# Side-chain swaps in a minibinder against a DinB family protein

Target, a DinB family protein: MPIALYHIFNDMIAQAISEYEETTQQLLRLLSKFTLAQFNQVPFEGSWTAGQLAEHVLKSQSSIGELFGGGARPANRKPDEKREEIKSVFLDFTIKMQSPEFVVPSDGAKDKDTLLQQLEATRGKVTQAAAAYDYTYECIGFELPGSGPYTRIEWLYFIIYHTQRHVHQLRNIYHKLCLV

Starting binder: NDDDEEDEKIVKKLEKRLKKFFKTPLKDDSDKSLKKIIKLLKELRDHSKNSPIYQMMVEFFEIVYLKQRKERKKQ

Co-folded model of the target and the binder:
């Protein structure tokens, strides 16, 4: 790898990790503002609770190990080529989901302290994964139909923007339940 | 086991159907088109045993569909 490309990719990876950490810290700080009762309160008909949202994001971020560890190959393209497409989909907040049944949360009250501790531990594992894997490689273990394989850095951005969409949702929940 | 292998086969077929669904530009904004993609994404979720990766994929593609539908209504 030419030294110039090596520095460019390291800066790209560091920026993605910084954005992941900032995003997950925003999630954790917002979740911590809910009381235990508010954490499990349905804010309006058809909505998730903050607890259900936290559990969903935890499970989603925890999948990074399977995505990264399922095999990979060199990419014949810019490593973050598909980043903007992913961002444009998840962060278009003018799009309202038509079927709340797509993501079915588990029933029952969620343990706030346990979920926050698990999200913090997952944040550490995702950050540590950057030292273990070449983020410019395409993951071969899973591929979005019609999009082609994503690199590890693109899967990290997929996780980042998915989380940011749910942080936006959580802010709406917080506004409805916690601001008077 | 045999159920897991059957689900994997079904998921691969559903992924092919999803790819085909988006290969052709949307010409019909009807409730039939919406019901078709919702059913396909729900089956993917169910046969992937609620894998978090597949749940994120389902969220992504519902948004893609709705964005394409919204853009065609502007034309």
């Amino acid at each position: 790898m030419p030294i110039a490309l090596y520095h460019i990719f390291n800066d790209m990876i560091a920026q993605a990790i910084s954005e992941y950490e900032e995003t997950t810290q925003q999630l954790l700080r917002l979740l911590s503002k809910f009381t235990l009762a508010q954490f499990n309160q349905v804010p309006f008909e058809g909505s998730w609770t903050a607890g259900q949202l936290a559990e969903h994001v935890l499970k989603s971020q925890s999948s990074i190990g399977e995505l990264f560890g399922g095999g990979a190959r060199p990419a014949n393209r810019k490593p973050d080529e598909k980043r903007e497409e992913i961002k444009s989909v998840f962060l278009d907040f003018t799009i309202k989901m038509q079927s709340p049944e797509f993501v079915v949360p588990s029933d029952g009250a969620k343990d706030k302290d346990t979920l926050l501790q698990q999200l913090e531990a997952t944040r550490g594992k995702v950050t540590q994964a950057a030292a273990a894997y070449d983020y410019t490689y395409e993951c071969i273990g899973f591929e979005l139909p019609g999009s082609g394989p994503y690199t590890r850095i693109e899967w990290l951005y997929f996780i980042i923007y998915h989380t940011q969409r749910h942080v936006h949702q959580l802010r709406n929940i917080y506004h409805k339940l916690c601001l008077v | 086991n045999d159920d897991d292998e059957e689900d994997e086969k079904i998921v691969k077929k559903l992924e092919k159907r999803l790819k085909k669904f988006f290969k052709t530009p949307l010409k019909d904004d009807s409730d039939k088109s919406l019901k078709k993609i919702i059913k396909l994404l729900k089956e993917l979720r169910d046969h992937s045993k609620n894998s978090p990766i597949y749940q994120m994929m389902v969220e992504f593609f519902e948004i893609v569909y709705l964005k394409q539908r919204k853009e065609r209504k502007k034309q």

All structures and binding changes here were predicted by a computational model, not measured.

## Around the start of helix 3

The first candidate was N50H, at a binder loop asparagine with no steady hold on the target. Predicted binding remained comparable. His50 found no lasting partner either, which probably explains the result, and the swap was dropped.

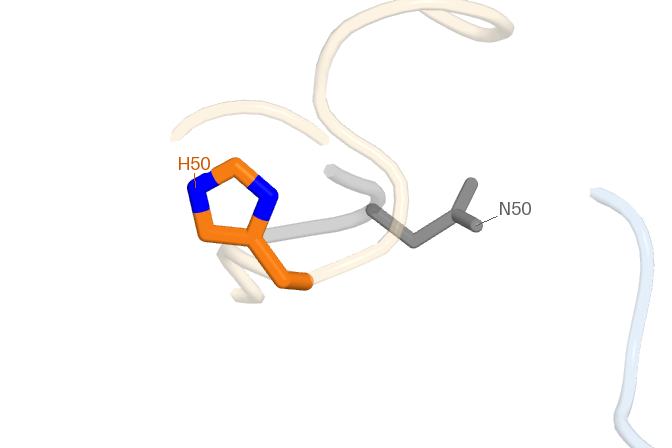
N50H, with no target residue near enough to draw; close-ups show the old side chain in gray, the new one in orange and target residues in blue. Only one of the repeated predictions is pictured each time, with dashes for its possible hydrogen bonds; the description keeps to bonds found in a majority of the models.

Next came P52F in helix 3, where the proline rested against target Lys59. This binder was predicted to outbind the starting design and became the best design so far. Phe52 kept Lys59 and reached target His56, Ser60 and Val104. Elsewhere, binder Phe22 and Ile37 met target Pro145, while binder Ile38 and Leu41 left target Phe102. Broader contact may have helped, but with so much shifting, the ring itself need not have been the cause.

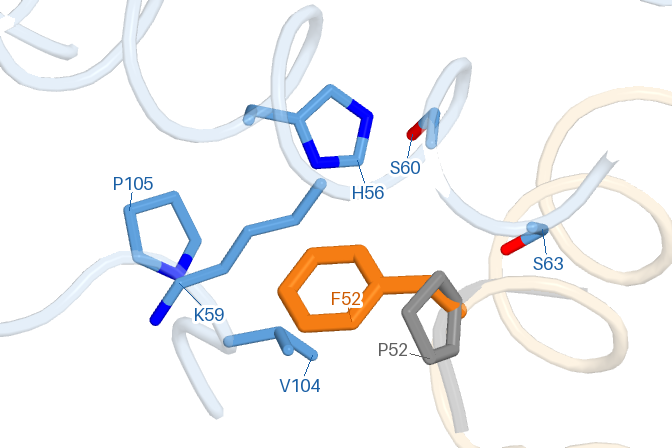
P52F beside target His56, Lys59, Ser60 and Val104.

## The far end of helix 3

K70R replaced a binder lysine that hydrogen-bonded to target Thr94. By the prediction, this variant may well bind as tightly as the best design so far. Arg70 kept the bond, formed a salt bridge with target Asp92 and leaned on Ile95. Such contacts may be worth little at an exposed edge, and the swap was not kept.

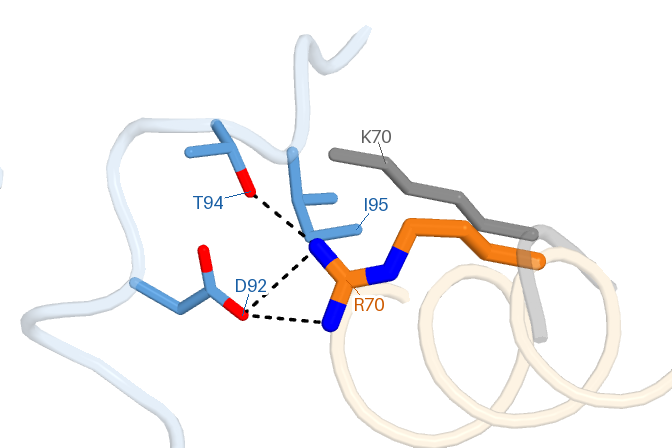
K70R with target Asp92, Thr94 and Ile95.

K70M put a nonpolar side chain in place of that same Thr94-bonded lysine. Modelled binding stayed comparable. Met70 lost the bond and lay against target Ile95, suggesting the bond was dispensable. Lys70 stayed.

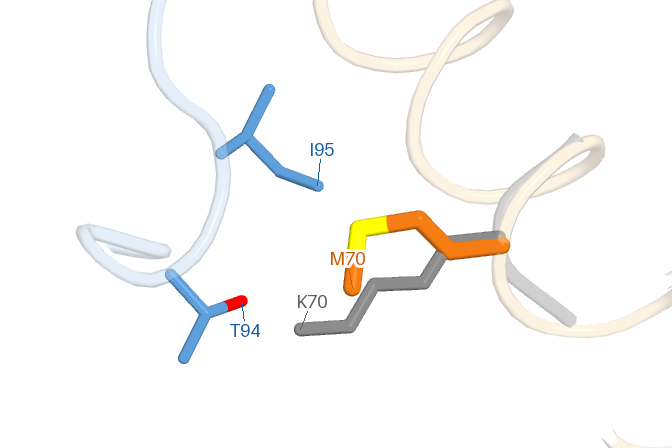
K70M near target Thr94 and Ile95.

## The target surface around Phe142

N50L and M57W came together. Binder Asn50 now touched target Phe142, and Met57 in helix 3 sat against target Leu144 and Trp155. The pair was predicted to underperform the best design so far by a wide margin and was discarded. Leu50 added contact with target Glu66. Trp57 kept Leu144 but left Trp155, touching target Pro145 and hydrogen-bonding to its backbone, while binder Ile37 lost Pro145. The bulky indole may have fitted poorly, though neither swap was tested alone.

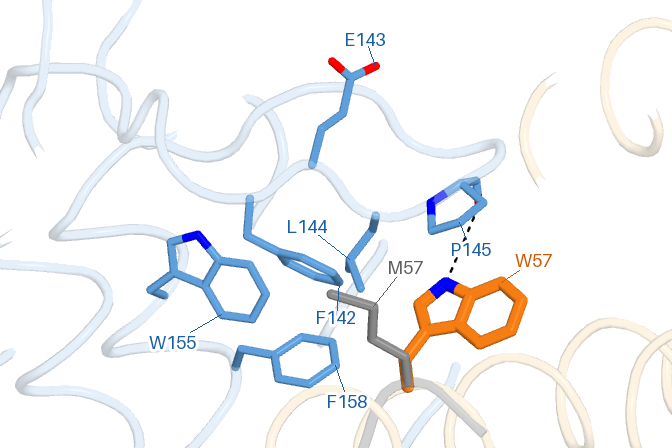
M57W among target Phe142, Leu144, Pro145 and Trp155.

F52Q and Y54H changed two helix 3 rings: Phe52, against target His56, Lys59, Ser60 and Val104, and Tyr54, against target Phe142. This variant was predicted to bind less tightly than the best design so far and was dropped. Gln52 hydrogen-bonded to His56 and Ser60 but lost Val104, and His54 only grazed Phe142. The new bonds perhaps failed to repay lost nonpolar contact, but either swap could have been responsible.

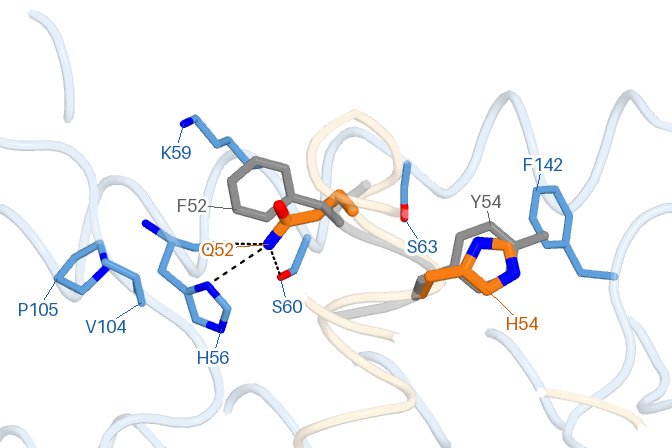
F52Q and Y54H with target His56, Lys59, Ser60, Val104 and Phe142.

## The rim, from Thr94 to Pro145

K70T shortened the binder side chain that bonded to target Thr94. Computed binding remained comparable. Thr70 merely brushed target Ile95, another sign that this position contributed little. The swap was set aside, although binder Phe52 had gained contact with target Phe102.

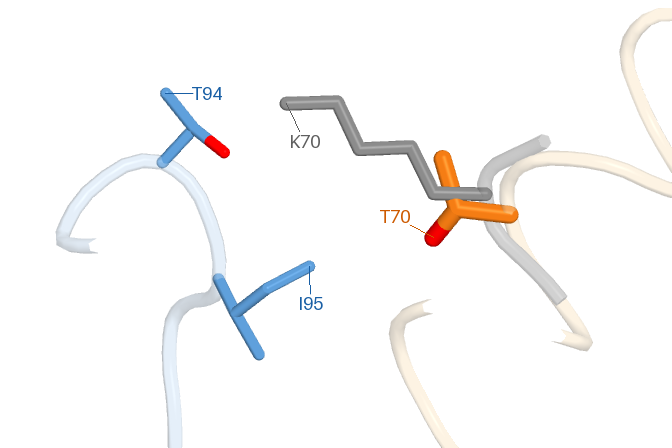
K70T next to target Thr94 and Ile95.

F22Y added a hydroxyl to a helix 1 ring lying against target Glu143 and Pro145. This binder was predicted to match the best design so far. Tyr22 kept the same neighbours, and its hydroxyl apparently found no partner, so Phe22 stayed.

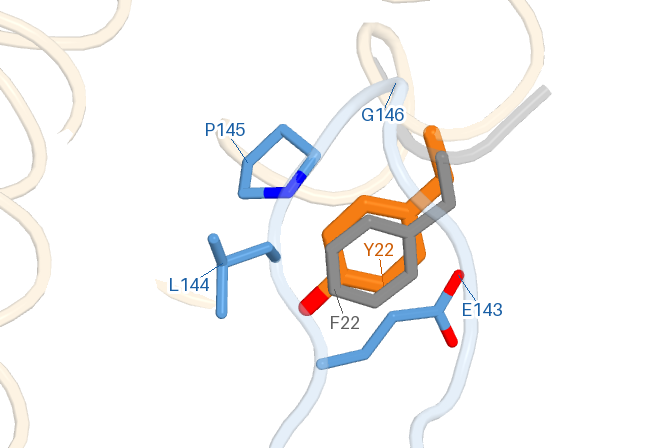
F22Y against target Glu143 and Pro145.

D29F arrived with K67Q. Binder loop residue Asp29 had no steady target contact, while Lys67 in helix 3 formed a salt bridge with target Asp92 and touched Ile95. The variant was predicted to bind more tightly, and both swaps entered the best design so far.

Phe29 settled against target Pro145 and Gly146. Binder Leu26 gained contact with target Glu85 and Gly146, including a backbone-to-backbone hydrogen bond with the glycine. Gln67 kept Ile95 and hydrogen-bonded to Asp92 and the backbone of target Ser88. Docking the binder loop and the glutamine's bonds are both plausible causes, and their shares are unknown.

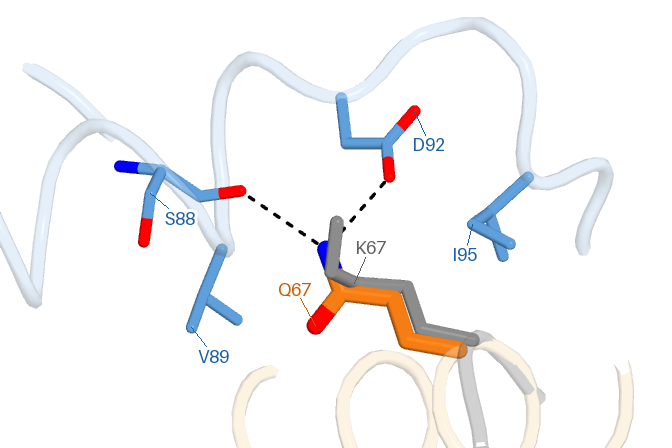
K67Q with target Ser88, Val89, Asp92 and Ile95.

## The Lys59 patch and the loop after helix 1

F52D removed the binder ring then touching target His56, Lys59, Ser60, Phe102 and Val104. Predicted binding remained comparable. Asp52 touched only Lys59, so the ring's broad footprint was apparently not essential here. A negative charge near the lysine might have compensated, although no salt bridge appeared. Phe52 was retained.

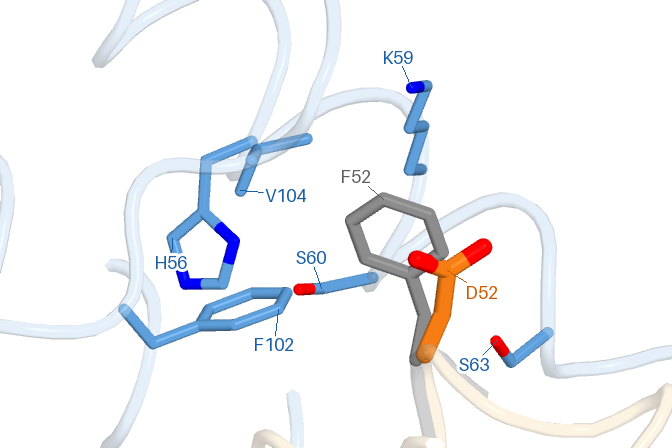
F52D near target His56, Lys59, Ser60, Phe102 and Val104.

L26K altered the binder loop leucine that touched target Glu85 and bonded to Gly146 through its backbone. This binder was expected to match the best design so far. Lys26 preserved those contacts and added a salt bridge to Glu85, which may have gained little while competing with water. It was not carried forward.

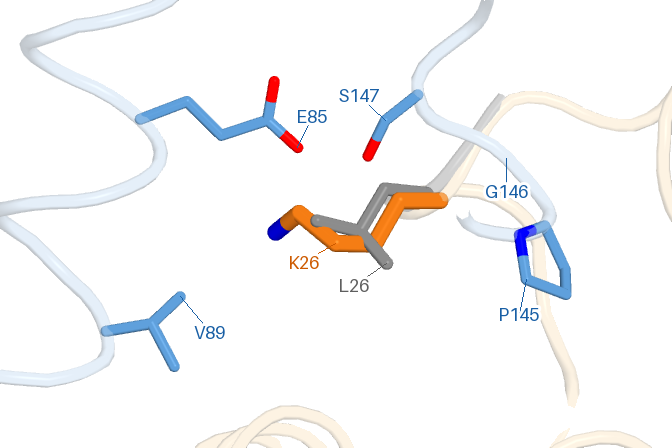
L26K beside target Glu85 and Gly146.

P25Y and L66S were tried together. Binder loop residue Pro25 grazed target Gly146, and Leu66 in helix 3 rested on target Ile95. The variant was predicted to bind less tightly than the best design so far and was dropped. Tyr25 made no steady contact, Ser66 still touched Ile95, and binder Leu26 lost both Glu85 and its backbone bond to Gly146. Losing the proline may have loosened the loop, or serine may have covered Ile95 less well.

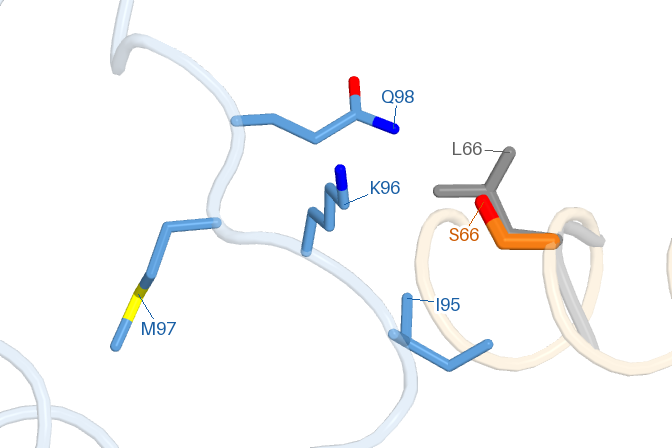
L66S with target Ile95, Lys96 and Met97.

## The hydrophobic centre and its borders

F60W enlarged a helix 3 ring nestled among target Val89, Phe90, Leu144 and Phe158. Modelled binding stayed comparable. Trp60 kept those partners and reached target Glu85 and Ile86. The site seemed to have room for more bulk without rewarding it, and Phe60 remained.

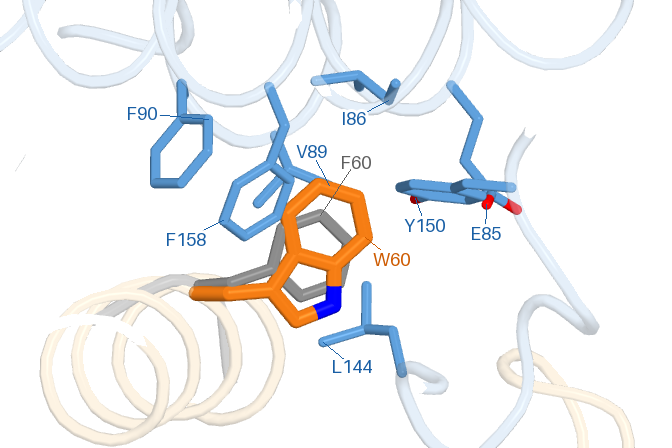
F60W among target Glu85, Ile86, Val89, Phe90, Leu144 and Phe158.

F22Y returned alongside F29L. Both binder rings touched target Pro145, with Phe22 also against Glu143 and Phe29 against Gly146. The pair was predicted to match the best design so far. Tyr22 held its contacts, whereas Leu29 only skimmed Pro145 and Gly146, suggesting that a ring at 29 was not required. Neither swap was kept.

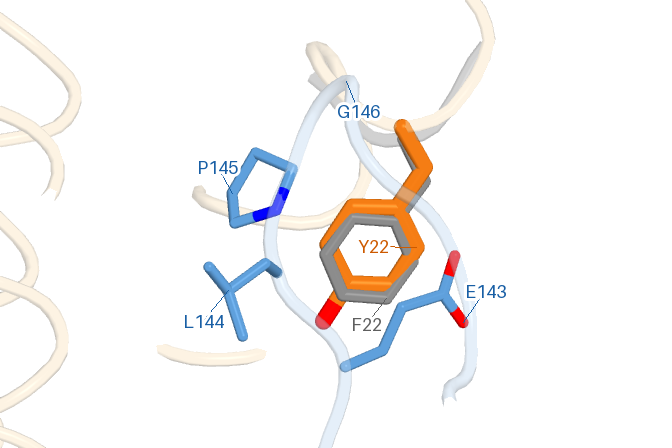
F22Y alongside target Glu143, Pro145 and Gly146.

M57F replaced the binder methionine lying against target Leu144 and Trp155. On the model's estimate, this variant may well bind as tightly as the best design so far. Phe57 kept both partners and added target Phe158, so the site apparently accepted a ring smaller than tryptophan's. Met57 stayed.

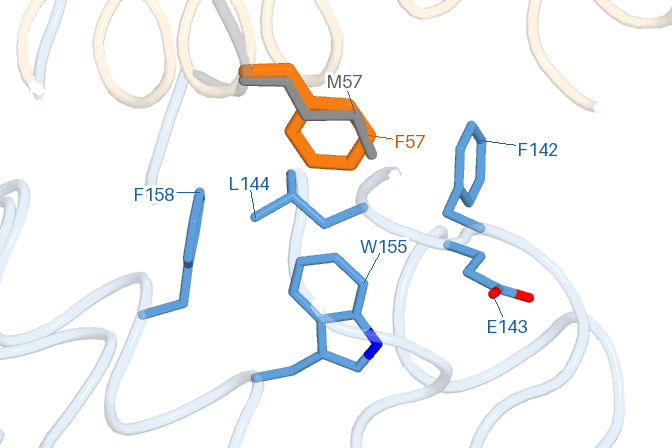
M57F with target Leu144, Trp155 and Phe158.

N50S trimmed the binder loop asparagine touching target Phe142. Computed binding remained comparable. Ser50 kept that contact and hydrogen-bonded to target Glu66, probably too exposed a bond to add much. The swap was not adopted.

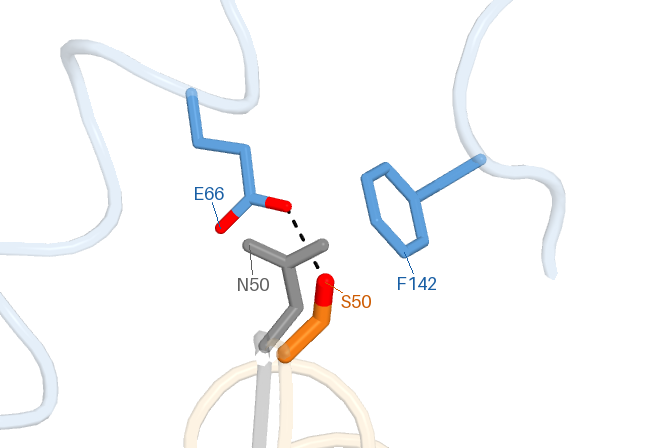
N50S near target Glu66 and Phe142.

E62D and L66I were conservative helix 3 swaps, where Glu62 touched target Met97 and Leu66 touched target Ile95. This binder was predicted to match the best design so far. Asp62 still met Met97, and Ile66 reached both target residues. Similar chemistry likely explained the tie, and neither was kept.

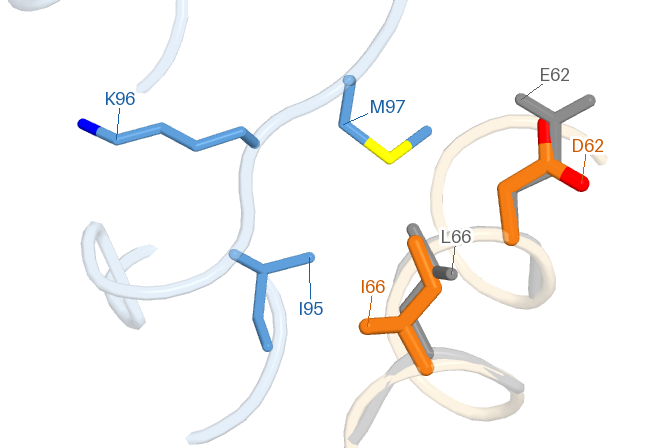
E62D and L66I beside target Ile95 and Met97.

## What the target wants from a binder

The best design overall carried D29F, P52F and K67Q. It was predicted to bind far better than the start, with a confidently modelled interface.

Final binder: NDDDEEDEKIVKKLEKRLKKFFKTPLKDFSDKSLKKIIKLLKELRDHSKNSFIYQMMVEFFEIVYLQQRKERKKQ

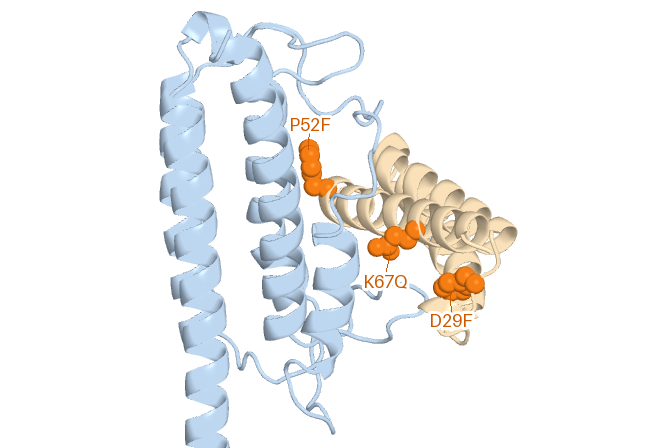
The final complex, with the target pale blue, the binder pale orange and the side chains that differ from the start as orange spheres.

The predictions favor a hydrophobic face on binder helix 3. Ile53, Met56, Met57, Phe60, Phe61 and Ile63 covered a target surface including Val89, Phe90, Phe142, Leu144, Trp155 and Phe158. Beside them, binder Glu59 hydrogen-bonded to target His56, His162 and His166. Of these binder positions only 57 and 60 were varied, accepting phenylalanine and tryptophan respectively, so the case for the rest lies in their contacts.

Around that core, the predictions favor nonpolar cover for target Pro145, a ring at binder position 22, and a binder loop whose backbone meets target Gly146. Phenylalanine or leucine served at binder position 29, paired with a hydrogen-bonding glutamine at 67. At 52, phenylalanine improved on proline, yet aspartate later did about as well.

New salt bridges at binder positions 26 and 70, or a hydrogen bond at 50, brought no predicted gain. The combinations to avoid were N50L with M57W above all, then F52Q with Y54H and P25Y with L66S, though no single swap could be blamed in any pair.